# Nanobody replacements against a bacterial acyl carrier protein

Target, acyl carrier protein: MNRDQIRSKIAELLGDITDNDDLALTDETTADDVDGWDSVNHVKLIVALESALKIRFDSDEITAPDNVGALVDLIAEKLPSA

Starting binder, a nanobody numbered sequentially: QVQLVESGGGLVQAGGSLRLSCAASGITLGDNAVAWYRQDPGKQRALVARIEKAGILYYDDSVKGRFTISRDNAKNTVHLQMNSLKPEDTAVYYCNAHASIVSPHYWGQGTQVTVSS

Predicted structure:
């Protein structure tokens, strides 16, 4: 998966969790920009990503990213190379 | 209580330079992503530059090669060196900090930068 595909997967899962269809995320997006994206729903997002992508986040990694772009990069690091 | 205070703004001729500073109290900027935003009259705030906790840098295309963001963790400050200034850079510049993707954002009051032709 490339960075755009990873970001689209985040948007899909986060949209489901926060009841926001058609979320448009950028690398600069944070929870402050998305209605309903709080700490509880962030944990739900992390769990959904682990299941959908077959990856694992360490507890330190859950809040390590500063924005969507950093989360995309963390996921890319955990996925197999294409 | 958290406070961010911007300084270093002012009036400058096109082609000149300014150095903005953001000083923080109540938080450690080294544990935060820190960004500069600017707001033109009648427009929304736009991201200019960001330094992530891990040191990754972002610059808007309009300022690449002209602006440099940097940290001074010993002084708990972040700076924006603005070179080759253009009239289009005229705006109020705001410092922003947040500790993670889900943490609150903190904002300064802003500092005016005016670039005359």
């Amino acid at each position: 998966m490339n960075r755009d595909q990873i970001r689209s997967k985040i948007a899909e899962l986060l949209g489901d969790i926060t009841d926001n269809d058609d979320l448009a995320l950028t690398d600069e997006t944070t929870a402050d920009d998305v209605d309903g994206w709080d700490s509880v729903n962030h944990v739900k997002l992390i769990v959904a990503l682990e299941s959908a992508l077959k990856i694992r986040f360490d507890s330190d990694e859950i809040t390590a990213p500063d924005n969507v772009g950093a989360l995309v990069d963390l996921i890319a690091e955990k996925l197999p190379s294409a | 209580q958290v406070q961010l205070v911007e300084s270093g703004g002012g009036l400058v001729q096109a082609g000149g330079s300014l150095r903005l500073s953001c000083a923080a109290s109540g938080i450690t900027l080294g544990d935060n992503a820190v960004a500069w935003y600017r707001q033109d009259p009648g427009k929304q705030r736009a991201l200019v530059a960001r330094i992530e906790k891990a040191g990754i840098l972002y610059y808007d295309d309009s300022v690449k090669g002209r602006f440099t963001i940097s940290r001074d963790n010993a002084k708990n400050t972040v700076h924006l060196q603005m070179n080759s200034l253009k009239p289009e850079d005229t705006a109020v510049y705001y410092c922003n900090a947040h500790a993670s993707i889900v943490s609150p954002h903190y904002w300064g009051q802003g500092t005016q930068v005016t670039v005359s032709s």

The site combines short helical stretches with loops and is rich in acidic residues. The binder's CDR3 reaches target Ala31, Trp37, His42 and Pro65, while CDR2 lies beside target Glu28, Asp66 and Asn67. All structures and binding outcomes here are computer predictions, not measurements. Every replacement is in the binder and is made on the running best, initially the starting sequence.

## The base of CDR3

The first mutant, p.His98Leu, replaces a histidine that rests on target Thr30 and hydrogen-bonds to the Asp66 backbone. Should it be made, predicted recognition of the target will deteriorate. No reliable pose emerges. Leucine's side chain cannot form that bond, which may matter in this background.

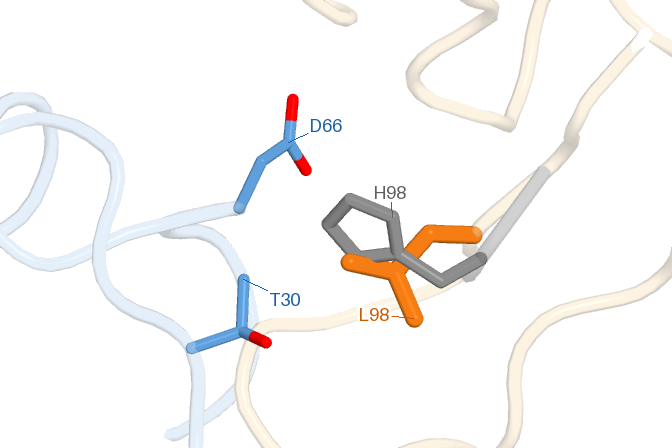
p.His98Leu near target Thr30 and Asp66, with the old side chain gray, the new one orange and target residues blue. These views use one predicted model apiece and draw its polar contacts as dashes; the text counts only contacts that most of the models share.

In p.Gly30Arg + p.His98Leu, the same replacement is joined by one at a CDR1 glycine with no stable contact. All told, this mutant is predicted to bind more weakly. Its placement is uncertain, and the arginine brings no apparent rescue.

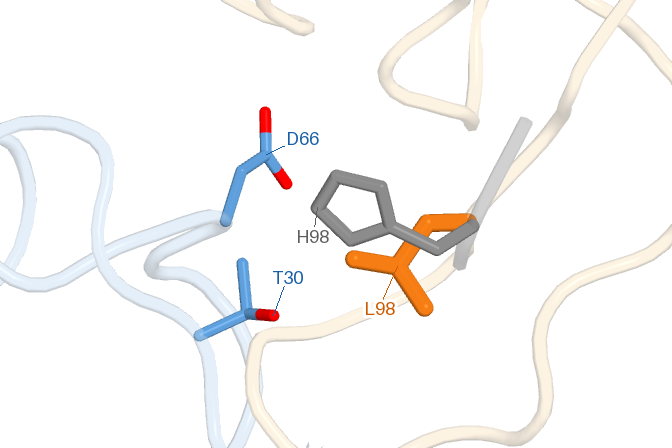
p.His98Leu beside target Thr30 and Asp66.

## CDR2 and the tip of CDR3

The mutant p.Glu52Arg + p.Val102Ile + p.Ser103Gly alters a glutamate that hydrogen-bonds to target Asn67 near the like-charged Asp66, a valine against target Ala31, Trp37 and His42, and a serine without steady contact. Under these replacements, modelled affinity moves downward. With no dependable pose, the loss cannot be assigned to any one of them.

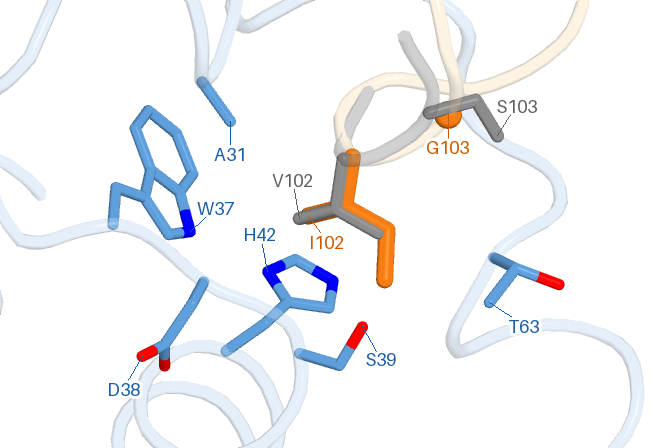
p.Val102Ile and p.Ser103Gly with target Ala31, Trp37, Asp38, Ser39, His42 and Thr63.

Next comes p.Lys53Leu + p.Tyr58Phe + p.Ile101Pro. Lys53 forms a salt bridge with target Asp66, and Tyr58 leans on target Glu28. Ile101 makes backbone hydrogen bonds to target Ala31 and Pro65 and nestles among Trp37, His42, Asp66, Asn67 and Val68. Against the running best, predicted binding is far inferior. No credible pose results. Proline lacks a backbone NH and leucine lacks a charge, and either could contribute.

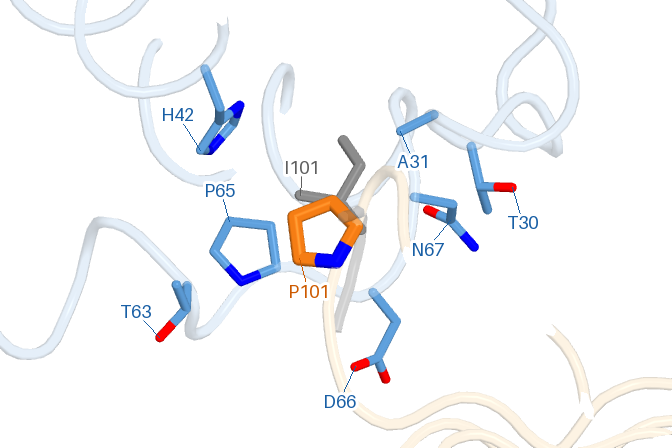
p.Ile101Pro laid onto the earlier design's pose, near target Ala31, His42, Pro65 and Asp66.

For p.Tyr58Glu + p.His98Tyr, which changes the residues touching target Glu28 and Thr30, the model expects binding to fall sharply. The pose is unresolved. Glutamate may be repelled by Glu28, though the bulkier tyrosine could also be responsible.

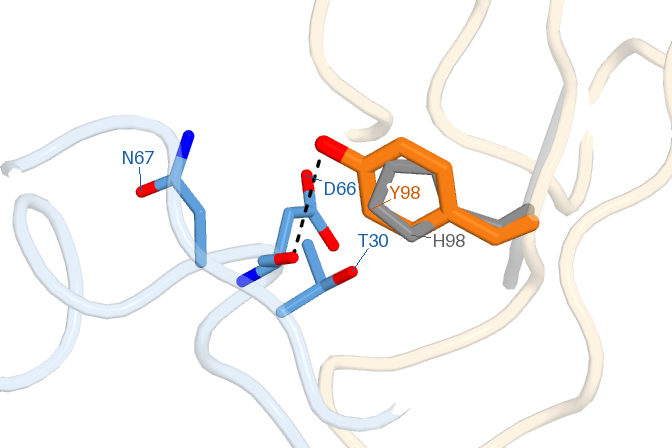
p.His98Tyr with target Thr30, Asp66 and Asn67.

Should p.Tyr58Phe + p.Ile101Met be made, altering the ring on target Glu28 and the side chain beside Trp37 and His42, predicted recognition will deteriorate. Neither residue is placed with confidence. Both remain hydrophobic, so the missing hydroxyl or the loss of isoleucine's branched shape may matter.

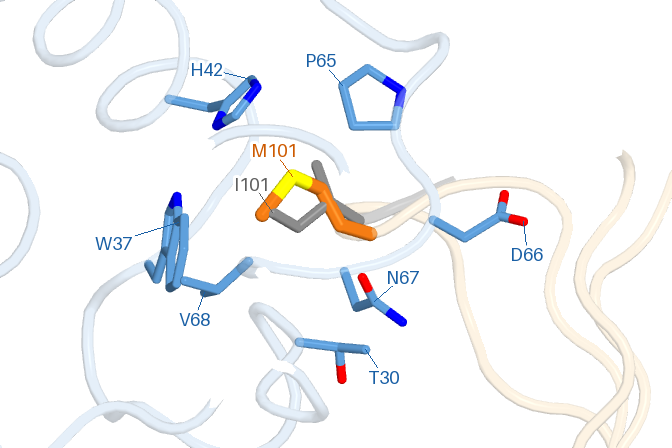
p.Ile101Met among target Trp37, His42, Pro65 and Val68.

The mutant p.Arg50His + p.Ile101Trp replaces an arginine that grazes target Glu28 and Asn67, along with the same enclosed isoleucine. All told, it is predicted to bind much more weakly. The model finds no convincing pose, perhaps because tryptophan is too large for the pocket.

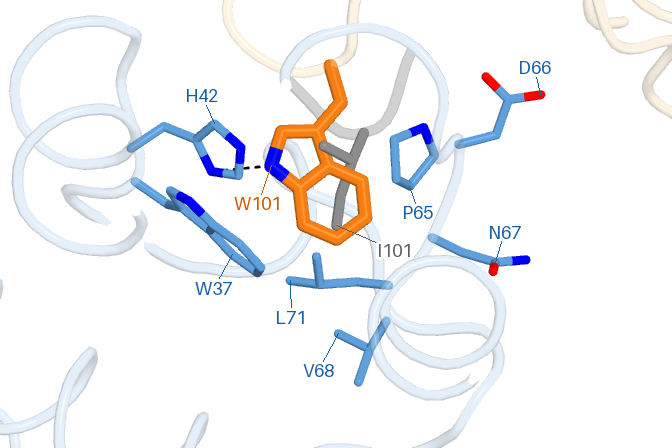
p.Ile101Trp among target Trp37, His42, Pro65, Val68 and Leu71.

## The acidic patch facing CDR2

In p.Arg50Ser + p.Glu52Arg, that marginal arginine changes together with the glutamate near target Asp66. Under this pair, computed affinity moves upward, and the mutant becomes the running best. Ser50 has no steady contact. Arg52 lies against target Asp66 and Ala70, hydrogen-bonds to the Gly69 backbone and forms a salt bridge with Asp73, while binder Lys53 loses its bridge to Asp66.

Exchanging repulsion for attraction plausibly helps. However, Arg52 also appeared in a losing mutant that retained Arg50, so its benefit may depend on the accompanying changes.

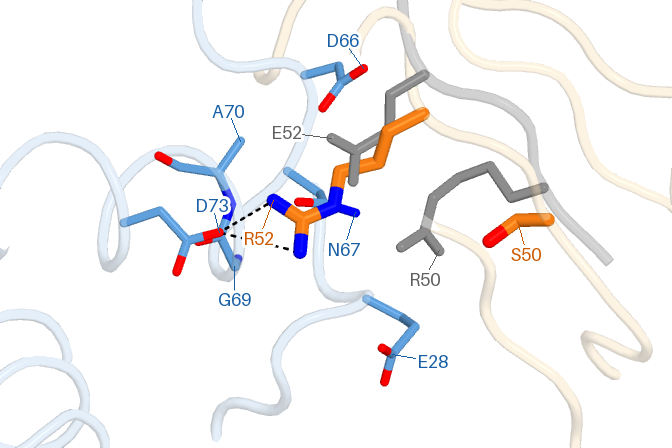
p.Glu52Arg and p.Arg50Ser with target Glu28, Asp66, Gly69, Ala70 and Asp73.

The mutant p.Arg52Tyr + p.Val102Lys replaces the new bridging arginine and the valine now touching target Ala31, Asp38, Ser39 and His42. Set against the running best, its modelled binding is far inferior. No trustworthy pose remains. Tyrosine cannot form the salt bridge, and lysine may fit poorly in valine's place.

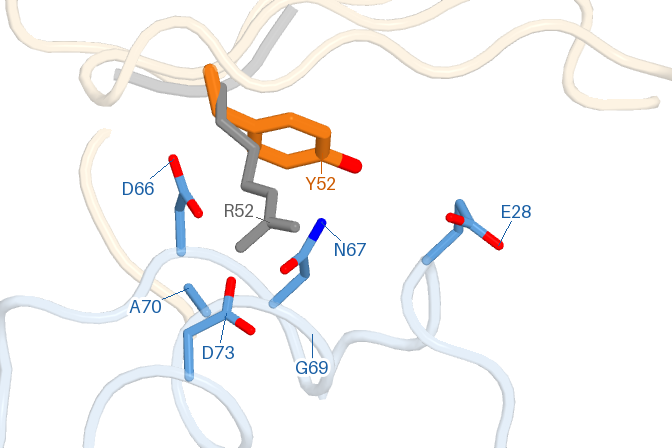
p.Arg52Tyr laid onto the earlier design's pose, near target Asp66, Gly69, Ala70 and Asp73.

For p.Arg52Lys + p.Tyr58Leu + p.Ile101Leu, which changes the contacts with target Asp73, Glu28 and the Trp37 pocket, the model expects binding to fall steeply. The pose is again uncertain. Charge and hydrophobicity are broadly preserved, which suggests that shape or hydrogen-bond geometry matters at one or more of these positions.

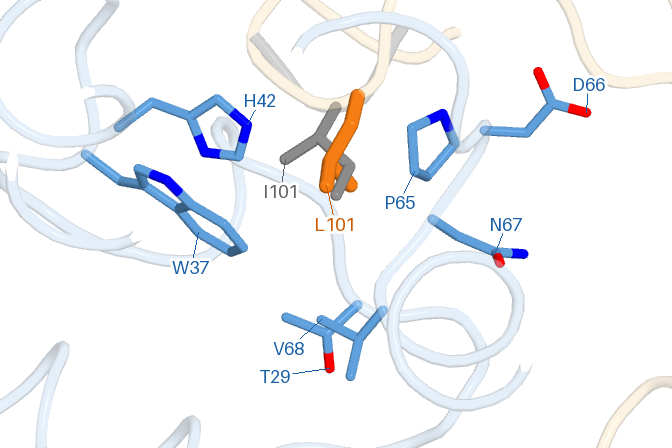
p.Ile101Leu among target Trp37, His42, Pro65 and Val68.

## The flanks of CDR3 and the interface edge

Binder Ser100 rests against target Thr63. Should p.Ser100Arg be made, predicted recognition will deteriorate greatly. Yet the arginine keeps that contact and hydrogen-bonds to both the side chain and backbone of Thr63. The contacts do not explain the loss.

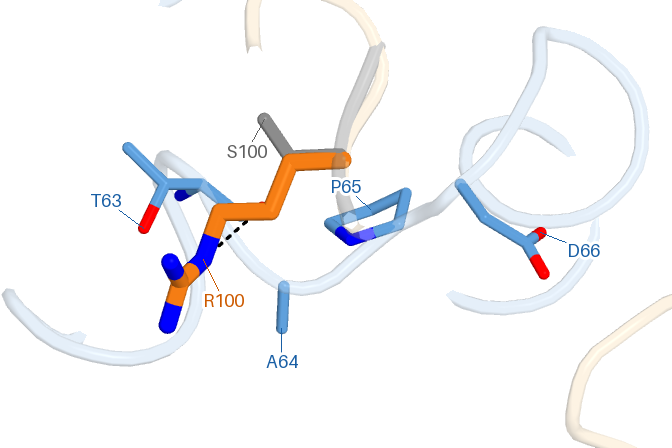
p.Ser100Arg beside target Thr63, Ala64, Pro65 and Asp66.

The replacement p.Ala99Leu enlarges a residue that only brushes target Thr63 and Asp66. All told, the mutant is predicted to bind more weakly. Leucine merely grazes Asp66, while binder Ile101 trades target Pro65 and Leu71 packing for Val68. The added bulk may disturb the loop without providing a useful contact.

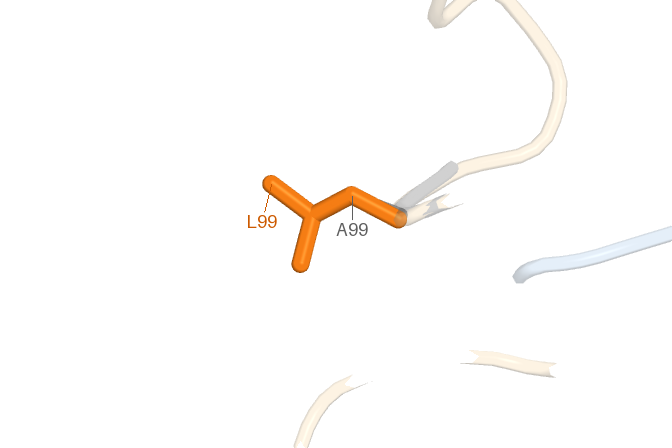
p.Ala99Leu, with no target residue close enough to be drawn.

Under p.Ser103Gly alone, at a position with no lasting target contact, modelled affinity moves upward, giving a new running best. Glycine makes no steady contact either, but binder Ser100 gains a hydrogen bond to the target Thr63 backbone. Ile101 shifts as it did with p.Ala99Leu, so that shift alone cannot explain either result. Glycine may let the loop settle more comfortably, although it did not rescue the earlier triple mutant.

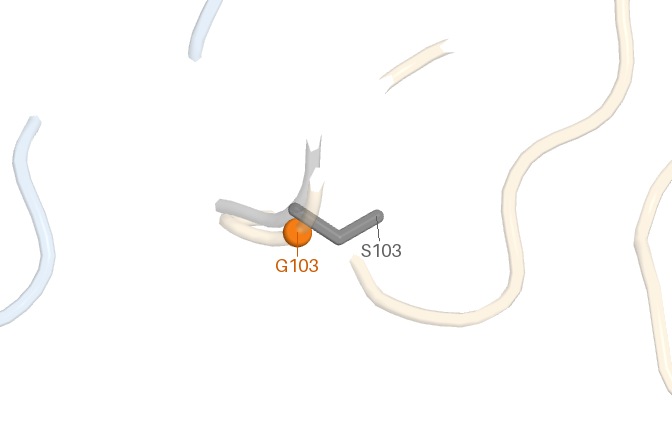
p.Ser103Gly, with no target residue near enough to show.

The mutant p.Gly30Arg + p.Ile56Gly + p.Ala99Leu changes the uninvolved CDR1 glycine, an isoleucine skimming target Asp73, and the alanine at the edge of target Thr63, Ala64 and Asp66. Compared with the running best, predicted binding is far inferior. Arg30 and Gly56 make no steady contact, and Leu99 only light ones. Binder Arg52 exchanges target Asn67 for Gly69 packing and approaches the like-charged target Arg3. That repulsion may add to the cost already seen for Leu99.

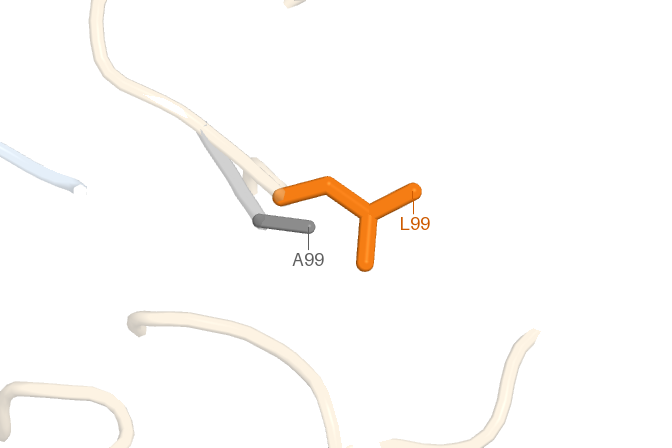
p.Ala99Leu, with no target residue within drawing range.

For p.Ile101Gly, which removes the side chain held among target Trp37, His42 and Val68, the model expects binding to fall drastically. No reliable pose survives. This single replacement shows the position's importance, probably for filling the pocket and steadying the backbone hydrogen bonds.

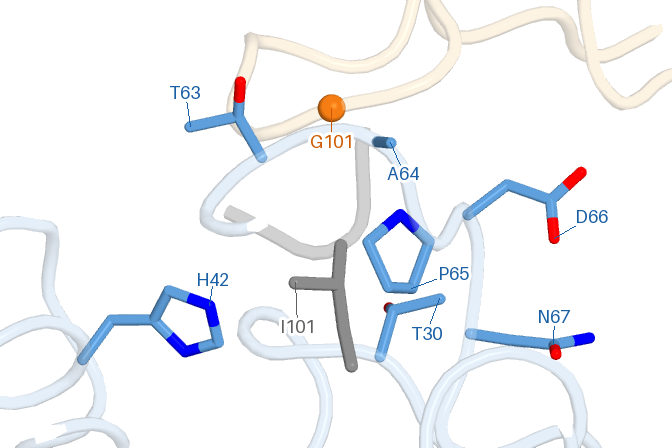
p.Ile101Gly laid onto the earlier design's pose, near target His42, Pro65, Asp66 and Asn67.

In p.Gly30Arg + p.Ile56Val + p.His98Leu, the CDR1 glycine and the isoleucine near target Asp73 change along with the histidine touching target Thr30 and Asp66. Should these replacements be made, predicted recognition will improve, and the mutant is carried forward. Leu98 keeps Thr30 but gives up Asp66, Arg30 and Val56 have no steady contacts, and binder Val102 regains target Asp38.

These contacts do not clearly explain the gain. The same replacements at 30 and 98 lost on the starting binder, so Val56 or the intervening changes probably alter their effect.

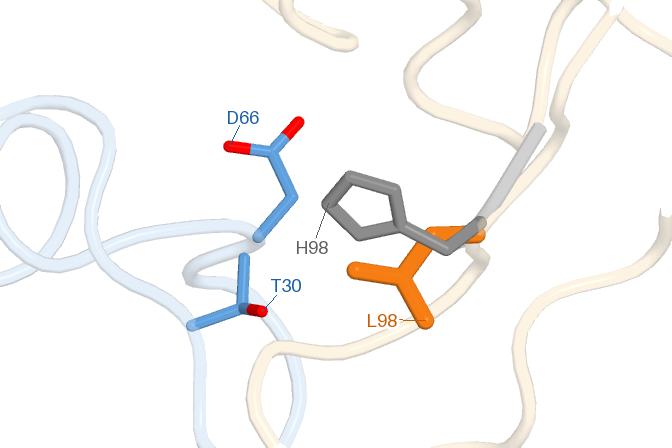
p.His98Leu next to target Thr30 and Asp66.

## The whole interface

The best design carries p.Gly30Arg + p.Arg50Ser + p.Glu52Arg + p.Ile56Val + p.His98Leu + p.Ser103Gly. It is predicted to bind far better than the start, with moderate confidence in its interface.

Final binder: QVQLVESGGGLVQAGGSLRLSCAASGITLRDNAVAWYRQDPGKQRALVASIRKAGVLYYDDSVKGRFTISRDNAKNTVHLQMNSLKPEDTAVYYCNALASIVGPHYWGQGTQVTVSS

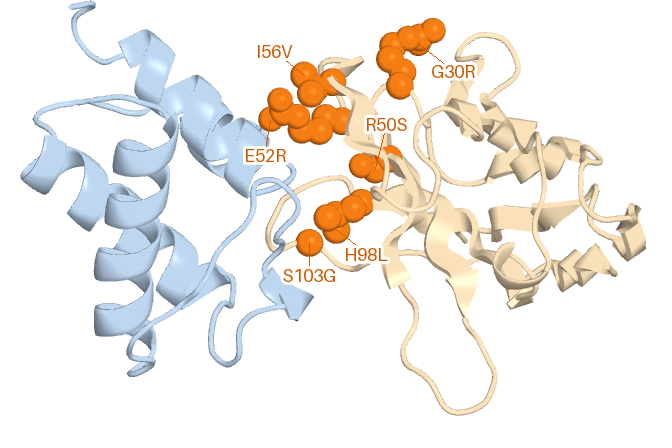
The final complex, with the target pale blue, the binder pale orange and side chains that differ from the start as orange spheres.

The predictions favor isoleucine at binder position 101, filling the pocket by target Trp37, His42 and Val68 while its backbone bonds to Ala31 and Pro65, with a compact valine beside it at 102. In CDR2, they favor Arg52 reaching target Asp73, paired with Ser50. Binder Lys53 at target Asp66 and Tyr58 at target Glu28 are worth retaining, though neither was tested alone, as is the unchanged His105 at target Thr30.

Small residues suit binder positions 99, 100 and 103, while leucine at 98 is favored only in the final combination. The predictions argue against replacing Ile101, enlarging positions 99 or 100, and, more tentatively, placing acidic side chains opposite the target's own.